The target was Fe-S-cluster-containing hydrogenase components 2.

Target sequence: MIHKTLLVDPAKCTGCRTCEMACSLRHEAKCSPLLSRTRVIKFEAKGLNFPTVCAHCSKPHCMTACTQGAIRVDEETGAVVINEALCSGCRACLTACPHGQVGFHPEKRVAFKCDLCGGDPNCARQCPTGAIKYSGVDQFLMARRRALLARSIEA

Starting minibinder: MSPKKILSKSEYKEFKSLFNKIKKDAKKGEFNEEDKDKLAKLMQKYSKKPMKRMEKVDPKNKKEVEKASKEYKDLMNLKTFMRIIHQEFVQ

Computed backbone of the complex, before any changes:
Amino acid sequence: MIHKTLLVDPAKCTGCRTCEMACSLRHEAKCSPLLSRTRVIKFEAKGLNFPTVCAHCSKPHCMTACTQGAIRVDEETGAVVINEALCSGCRACLTACPHGQVGFHPEKRVAFKCDLCGGDPNCARQCPTGAIKYSGVDQFLMARRRALLARSIEA
Amino acid sequence: MSPKKILSKSEYKEFKSLFNKIKKDAKKGEFNEEDKDKLAKLMQKYSKKPMKRMEKVDPKNKKEVEKASKEYKDLMNLKTFMRIIHQEFVQ
Repeated sequence: MIHKTLLVDPAKCTGCRTCEMACSLRHEAKCSPLLSRTRVIKFEAKGLNFPTVCAHCSKPHCMTACTQGAIRVDEETGAVVINEALCSGCRACLTACPHGQVGFHPEKRVAFKCDLCGGDPNCARQCPTGAIKYSGVDQFLMARRRALLARSIEA
Repeated sequence: MSPKKILSKSEYKEFKSLFNKIKKDAKKGEFNEEDKDKLAKLMQKYSKKPMKRMEKVDPKNKKEVEKASKEYKDLMNLKTFMRIIHQEFVQ
């Protein structure tokens, strides 16, 4: 089964942080960068902007580290999700994630991470340039390869 | 360079080798999941100390807070860098 995922093209990112506001508003009912599950990394001296989101890994280190069974793969979307009701707040998943894509909620005292908004990611929907897209990996890669092939043929 | 203070000499050598290989492969448009998994285990080992110090720091001790925060930020910068590299070469 091929699942869609969040694909990032930083060349299109303006650094506007609309994705951060859309994410925190959806999940926390307020625009809060600290509670956003996506994050734009800025290298201001170089003028570079990199949106980062959870990779929803095929072998999720966060899930392996969780001793409470709180982290599962949603079969419908393929998202690796945290069930807050089962989370003990031990932070093992934060330590285990090599990408730093698991946060800790200071008031709820539980871990949180991207859940693809149940298959309709608000960050991708609201991105004004398409720097964040929700699509199949093969479709994204094939479009890039077709463009490169077309230029090669013209020569 | 932050992992050098926490990892053993042999672990740090492996960390550097894997990191450089992942960067070299990324320039070719390639990404090896096994290399990522090996590096992730070294990063998890590196992560334990900064994470524990940040959890246990006395918020009233400014010097201790500054040290723990710097170690935590160094760790998170490394993890963020790993995510940026991974995202550039989505599989």

Every structure and outcome here reflects a computer prediction of the interface, not a laboratory measurement.

The first variant put valine in place of Met43 and threonine in place of Lys79, and it ranked far lower than the starting design. From the binder's second helix, Met43 had rested against the target's Pro98. From the third, Lys79 had hydrogen-bonded to the backbone of target residues Leu94, Thr95 and Cys97. No reliable binding position emerged, perhaps because threonine was too short to reach that backbone.

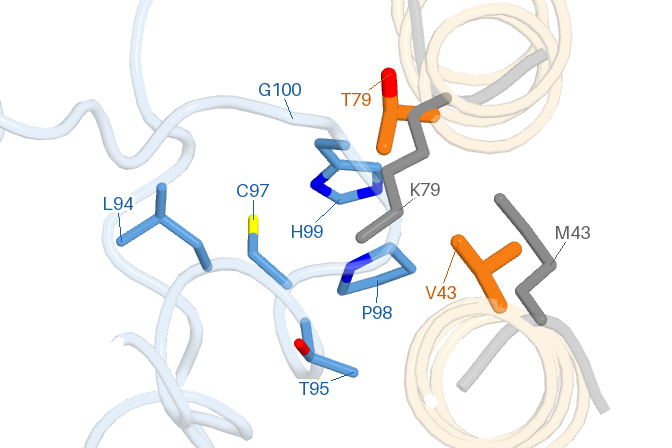
Threonine in place of Lys79 and valine in place of Met43, overlaid on the earlier pose, with old side chains gray, new ones orange and target residues, including Leu94 and Pro98, blue. In every panel, a dashed line is a polar contact in that particular model; the text counts only contacts that most of the models share.

With valine in place of Lys23, histidine in place of Gln44 and tyrosine in place of His86, the design ranked far below the parent sequence, the best design so far. Lys23 had made no lasting contact, while Gln44 and His86 had met the target's Ala96 and His99. The variant could not be placed with confidence, and those contacts did not explain why.

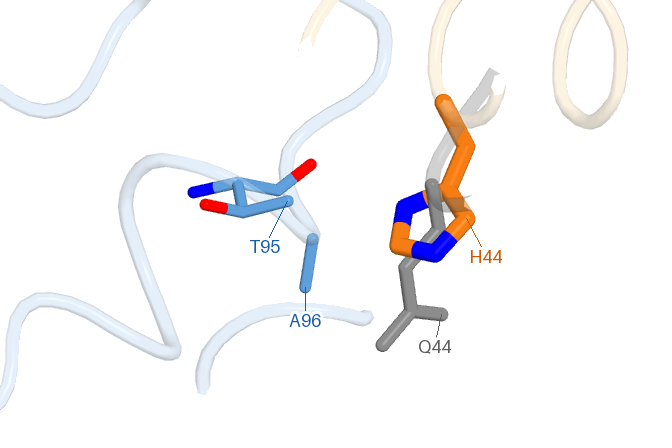
Histidine in place of Gln44, beside target Thr95 and Ala96.

Serine in place of Thr80 and glutamate in place of Ile84 were expected to hurt greatly. Both third-helix residues had touched the target's Ile41, and Ile84 also its Phe43 and Phe50. Pressing a charge into this hydrophobic patch was probably costly, and the variant found no dependable pose.

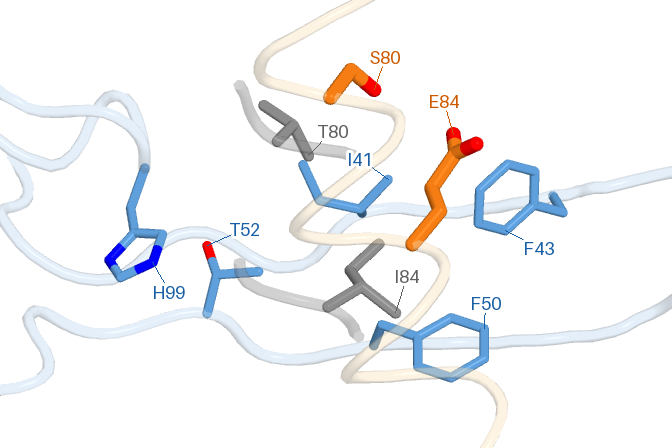
Serine in place of Thr80 and glutamate in place of Ile84, overlaid on the earlier pose near target Ile41, Phe43 and Phe50.

Arginine in place of Lys36 and glutamine in place of Arg83 left the ranking about unchanged. Position 36 still grazed the target's His99. Gln83 lost contact with target Ala55 but kept the hydrogen bond to the Val53 backbone, suggesting that a positive charge was dispensable there.

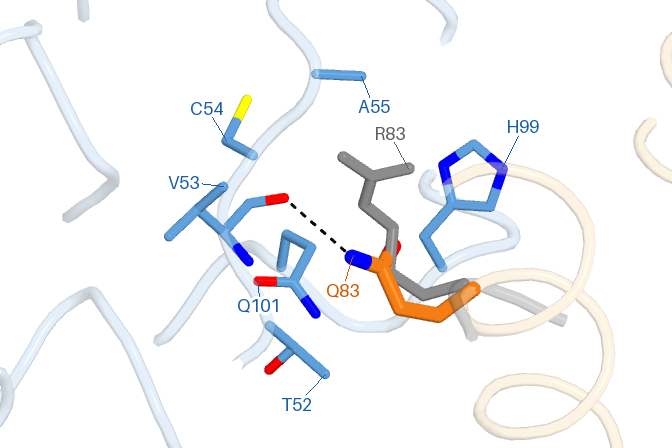
Glutamine in place of Arg83, near target Thr52, Val53 and His99.

A variant with alanine in place of Ser47, leucine in place of Met51 and isoleucine in place of Lys79 ranked much lower. Ser47 had brushed the target's Thr95 and Met51 had leaned on its Leu94, but now the placement was uncertain. Isoleucine's side chain could not supply lysine's hydrogen bonds, a plausible cause that was not isolated.

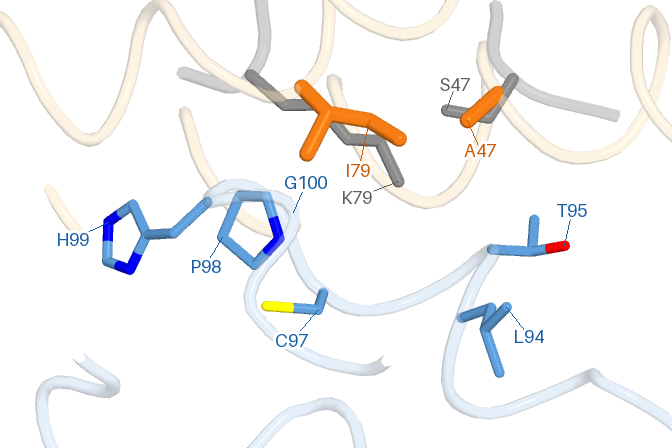
Isoleucine in place of Lys79 and alanine in place of Ser47, overlaid on the earlier pose near target Leu94, Thr95 and Cys97.

Next came glutamate in place of Asp37, histidine in place of Glu55 and leucine in place of Lys79, together expected to hurt badly. Asp37 had only skimmed the target, but Glu55 had formed a salt bridge with its Arg91. Giving up that charge and the hydrogen-bond donor at 79 may explain why no convincing pose remained.

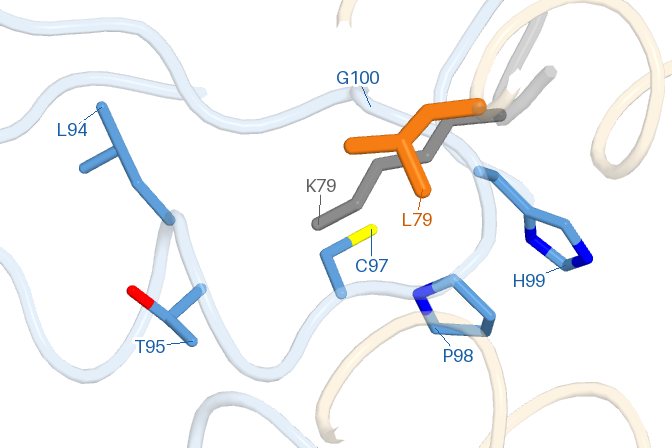
Leucine in place of Lys79, overlaid on the earlier pose near target Leu94, Thr95 and Cys97.

Histidine in place of Gln44, leucine in place of Phe81 and glutamate in place of Gln91 ranked level with the parent sequence, still the starting design. His44 touched target Thr95 as well as Ala96, Leu81 had no steady partner, and the terminal Glu91 made only glancing contacts. The binder's Ile85 also reached target Ile153, with no evident net benefit.

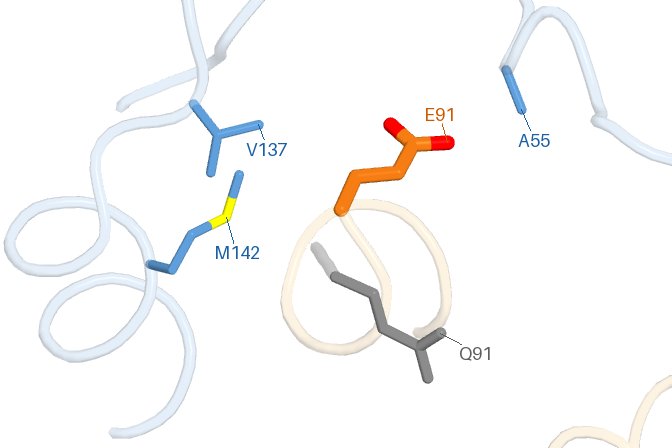
Glutamate in place of Gln91, near target Ala55, Val137 and Met142.

Glutamine in place of Asn77, arginine in place of Lys79 and leucine in place of Phe89 ranked higher, and this variant became the parent sequence. Arg79 preserved lysine's hydrogen bonds, plausibly because another long, positive donor suited the carbonyls exposed at the end of a target helix. Gln77 made no steady contact, but Leu89 newly met target Arg146 and Leu149, and the binder's Asp37 gained a hydrogen bond to target His61. No single mutation could claim the credit.

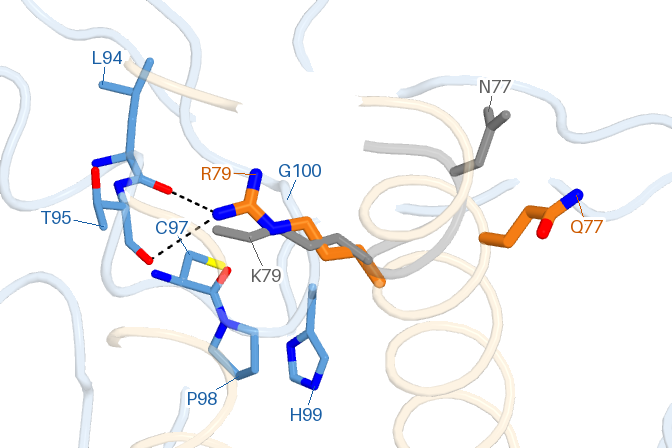
Arginine in place of Lys79 and glutamine in place of Asn77, with target Leu94, Thr95 and Cys97.

Serine in place of Glu34 and tyrosine in place of Lys36 were expected to help, and both were carried forward. Ser34 stayed off the interface, while Tyr36 replaced lysine's faint contacts with a hydrogen bond to target His99. That bond may have mattered, but the pose also shifted: the binder's Met76 and Gln77 reached target Ile41 and Phe43, while its Asp37 and Ala40 left target His61.

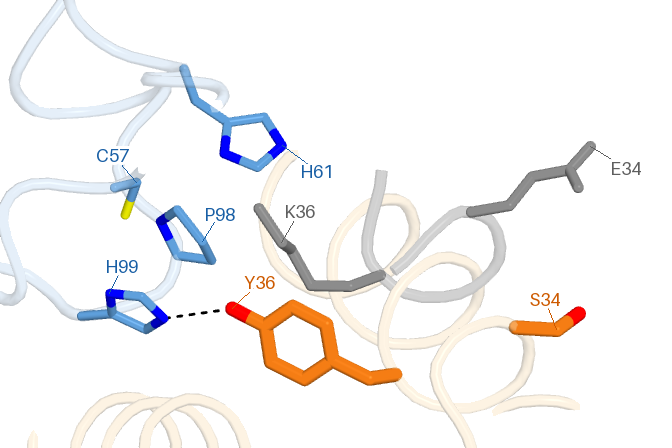
Tyrosine in place of Lys36 and serine in place of Glu34, with target Cys57, His61 and His99.

Given phenylalanine in place of His86 and tyrosine in place of Gln91, the design ranked lower. Phe86 kept its target neighbors Cys57 and His99 and added Ala55. Tyr91 traded a hydrogen bond to target Arg145 for contact with Val137. The extra packing perhaps failed to offset the loss of polar groups.

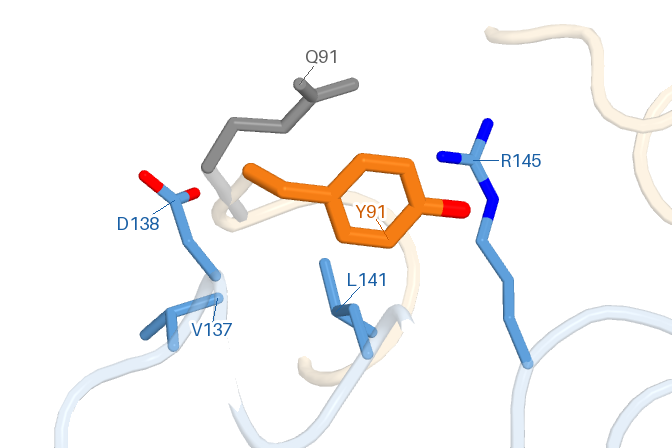
Tyrosine in place of Gln91, near target Val137 and Arg145.

The variant carrying glutamate in place of Asp37, histidine in place of Gln44 and methionine in place of Phe81 ranked higher and took over as the parent sequence. Glu37 hydrogen-bonded to target His61, presumably thanks to its extra carbon of reach. His44 lay against target Thr95 and Ala96, giving up a backbone hydrogen bond, and Met81 had no steady partner. Since His44 had appeared earlier without a net gain, Glu37 seemed the likeliest contributor.

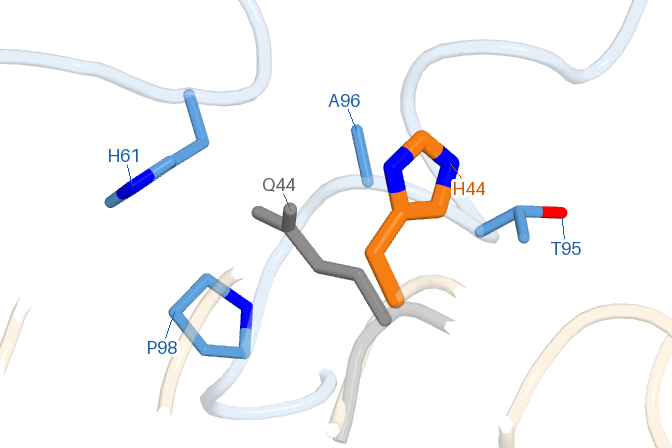
Histidine in place of Gln44, with target His61, Thr95 and Ala96.

Leucine in place of Arg79, leucine in place of Ile84 and phenylalanine in place of Gln91 were expected to hurt severely. Ile84 had contacted target Phe50, and Gln91 had scarcely reached the surface. The binder no longer settled into a credible position, most plausibly because Arg79's bonds to the target backbone were gone.

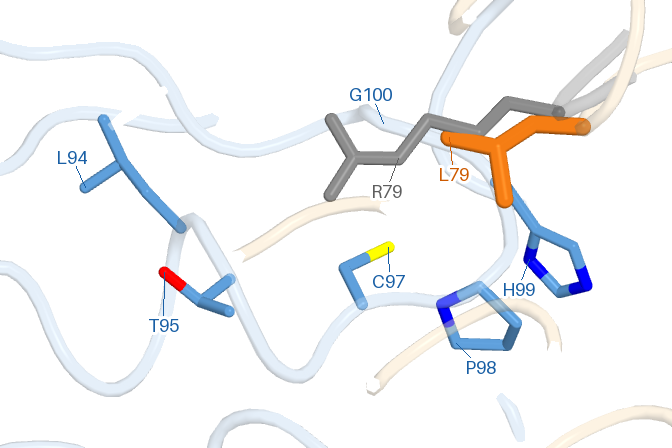
Leucine in place of Arg79, overlaid on the earlier pose near target Leu94, Thr95 and Cys97.

Combining isoleucine in place of Ala40, asparagine in place of Arg83 and phenylalanine in place of Ile84 gave a variant that ranked lower. Ile40 and Phe84 touched more of the target, and Asn83 still bonded to its Val53 backbone. However, the binder's Glu37 and Ser47 lost their hydrogen bonds to target His61 and Thr95, as though the added bulk had nudged the second helix aside.

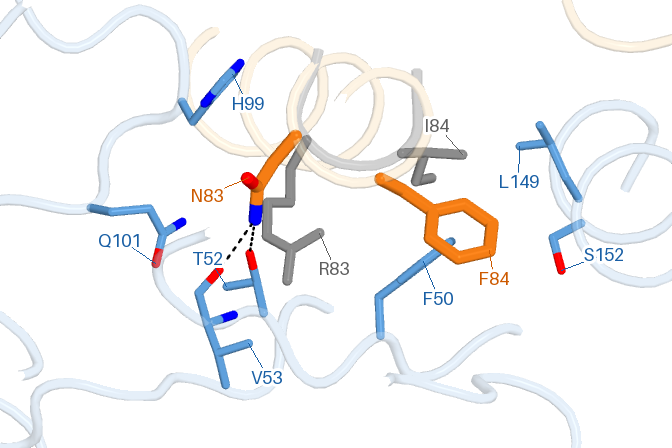
Asparagine in place of Arg83 and phenylalanine in place of Ile84, near target Phe50, Val53 and His99.

Serine in place of Lys60 and tyrosine in place of His86 were expected to make little difference. Position 60 sat in a binder loop without steady contacts, and Tyr86 met target Ala55, Cys57 and His99 just as histidine had. Either ring apparently fitted.

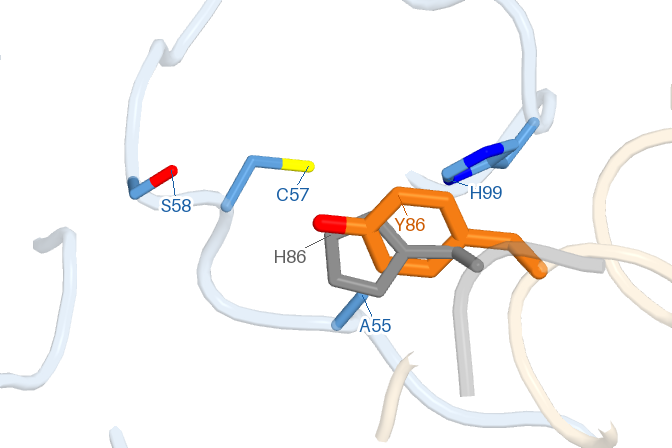
Tyrosine in place of His86, beside target Ala55, Cys57 and His99.

With glutamine in place of Met76, alongside serine in place of Lys60 and tyrosine in place of His86, the ranking roughly matched that of the parent sequence, which was retained. Gln76 gave up methionine's contact with target Ile41, while the binder's Ile84 picked up target Phe43. Packing across this patch seemed able to rearrange at little cost.

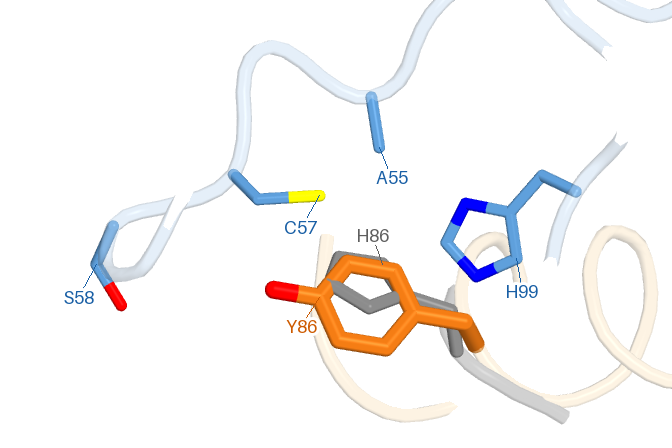
Tyrosine in place of His86, with target Ala55, Cys57, Ser58 and His99.

Arginine in place of Tyr36, tyrosine in place of Lys48 and glutamate in place of Thr80 ranked far lower. Tyr36 had bonded to the target's His99, Lys48 had lain against its Thr95, and Thr80 against its Phe43 and Phe50. No trustworthy pose resulted. A charge facing those aromatic rings was again suspect, though the other mutations may have contributed.

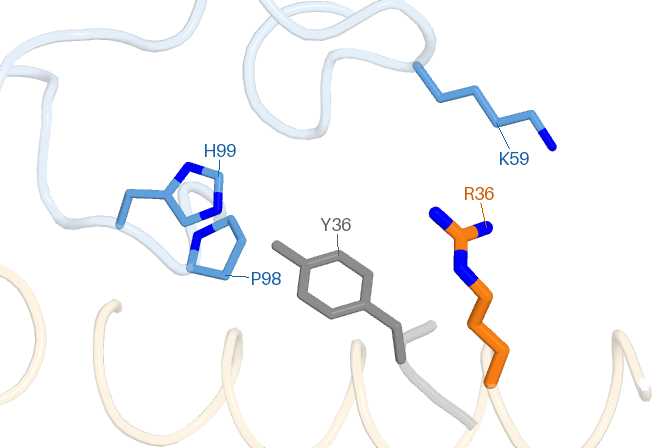
Arginine in place of Tyr36, overlaid on the earlier pose near target Lys59, Pro98 and His99.

The best design overall carried Ser34, Tyr36, Glu37, His44, Gln77, Arg79, Met81 and Leu89. It ranked far higher than the start, with a confidently predicted interface.

Final sequence: MSPKKILSKSEYKEFKSLFNKIKKDAKKGEFNESDYEKLAKLMHKYSKKPMKRMEKVDPKNKKEVEKASKEYKDLMQLRTMMRIIHQELVQ

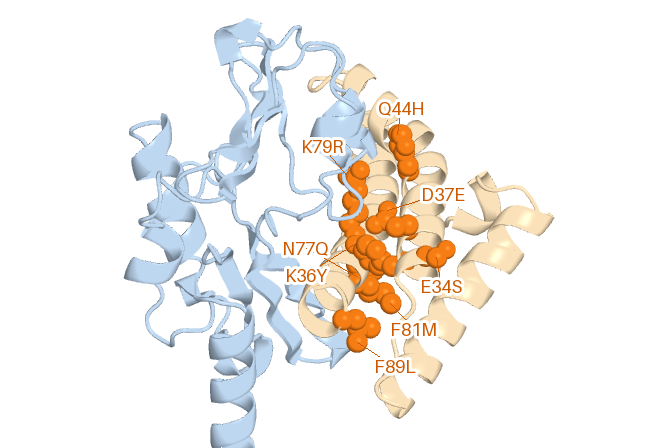
The whole final complex, with the target pale blue, the binder pale orange and side chains that differ from the start as orange spheres.

For this target, the predictions favored a long, positive hydrogen-bond donor at binder position 79, facing the backbone of target Leu94, Thr95 and Cys97. Every variant without lysine or arginine there ranked far lower, although each carried other mutations. Further along the third helix, they favored uncharged Thr80 and Ile84 over the target's hydrophobic patch, arginine or glutamine at 83 to reach its Val53 backbone, and histidine or tyrosine at 86.

On the second helix, they favored Tyr36 and Glu37 as partners for target His99 and His61, with Glu55 keeping its salt bridge to target Arg91. They disfavored variants that put glutamate at 80 or 84, or added bulk at 40 and 84 while losing hydrogen bonds elsewhere.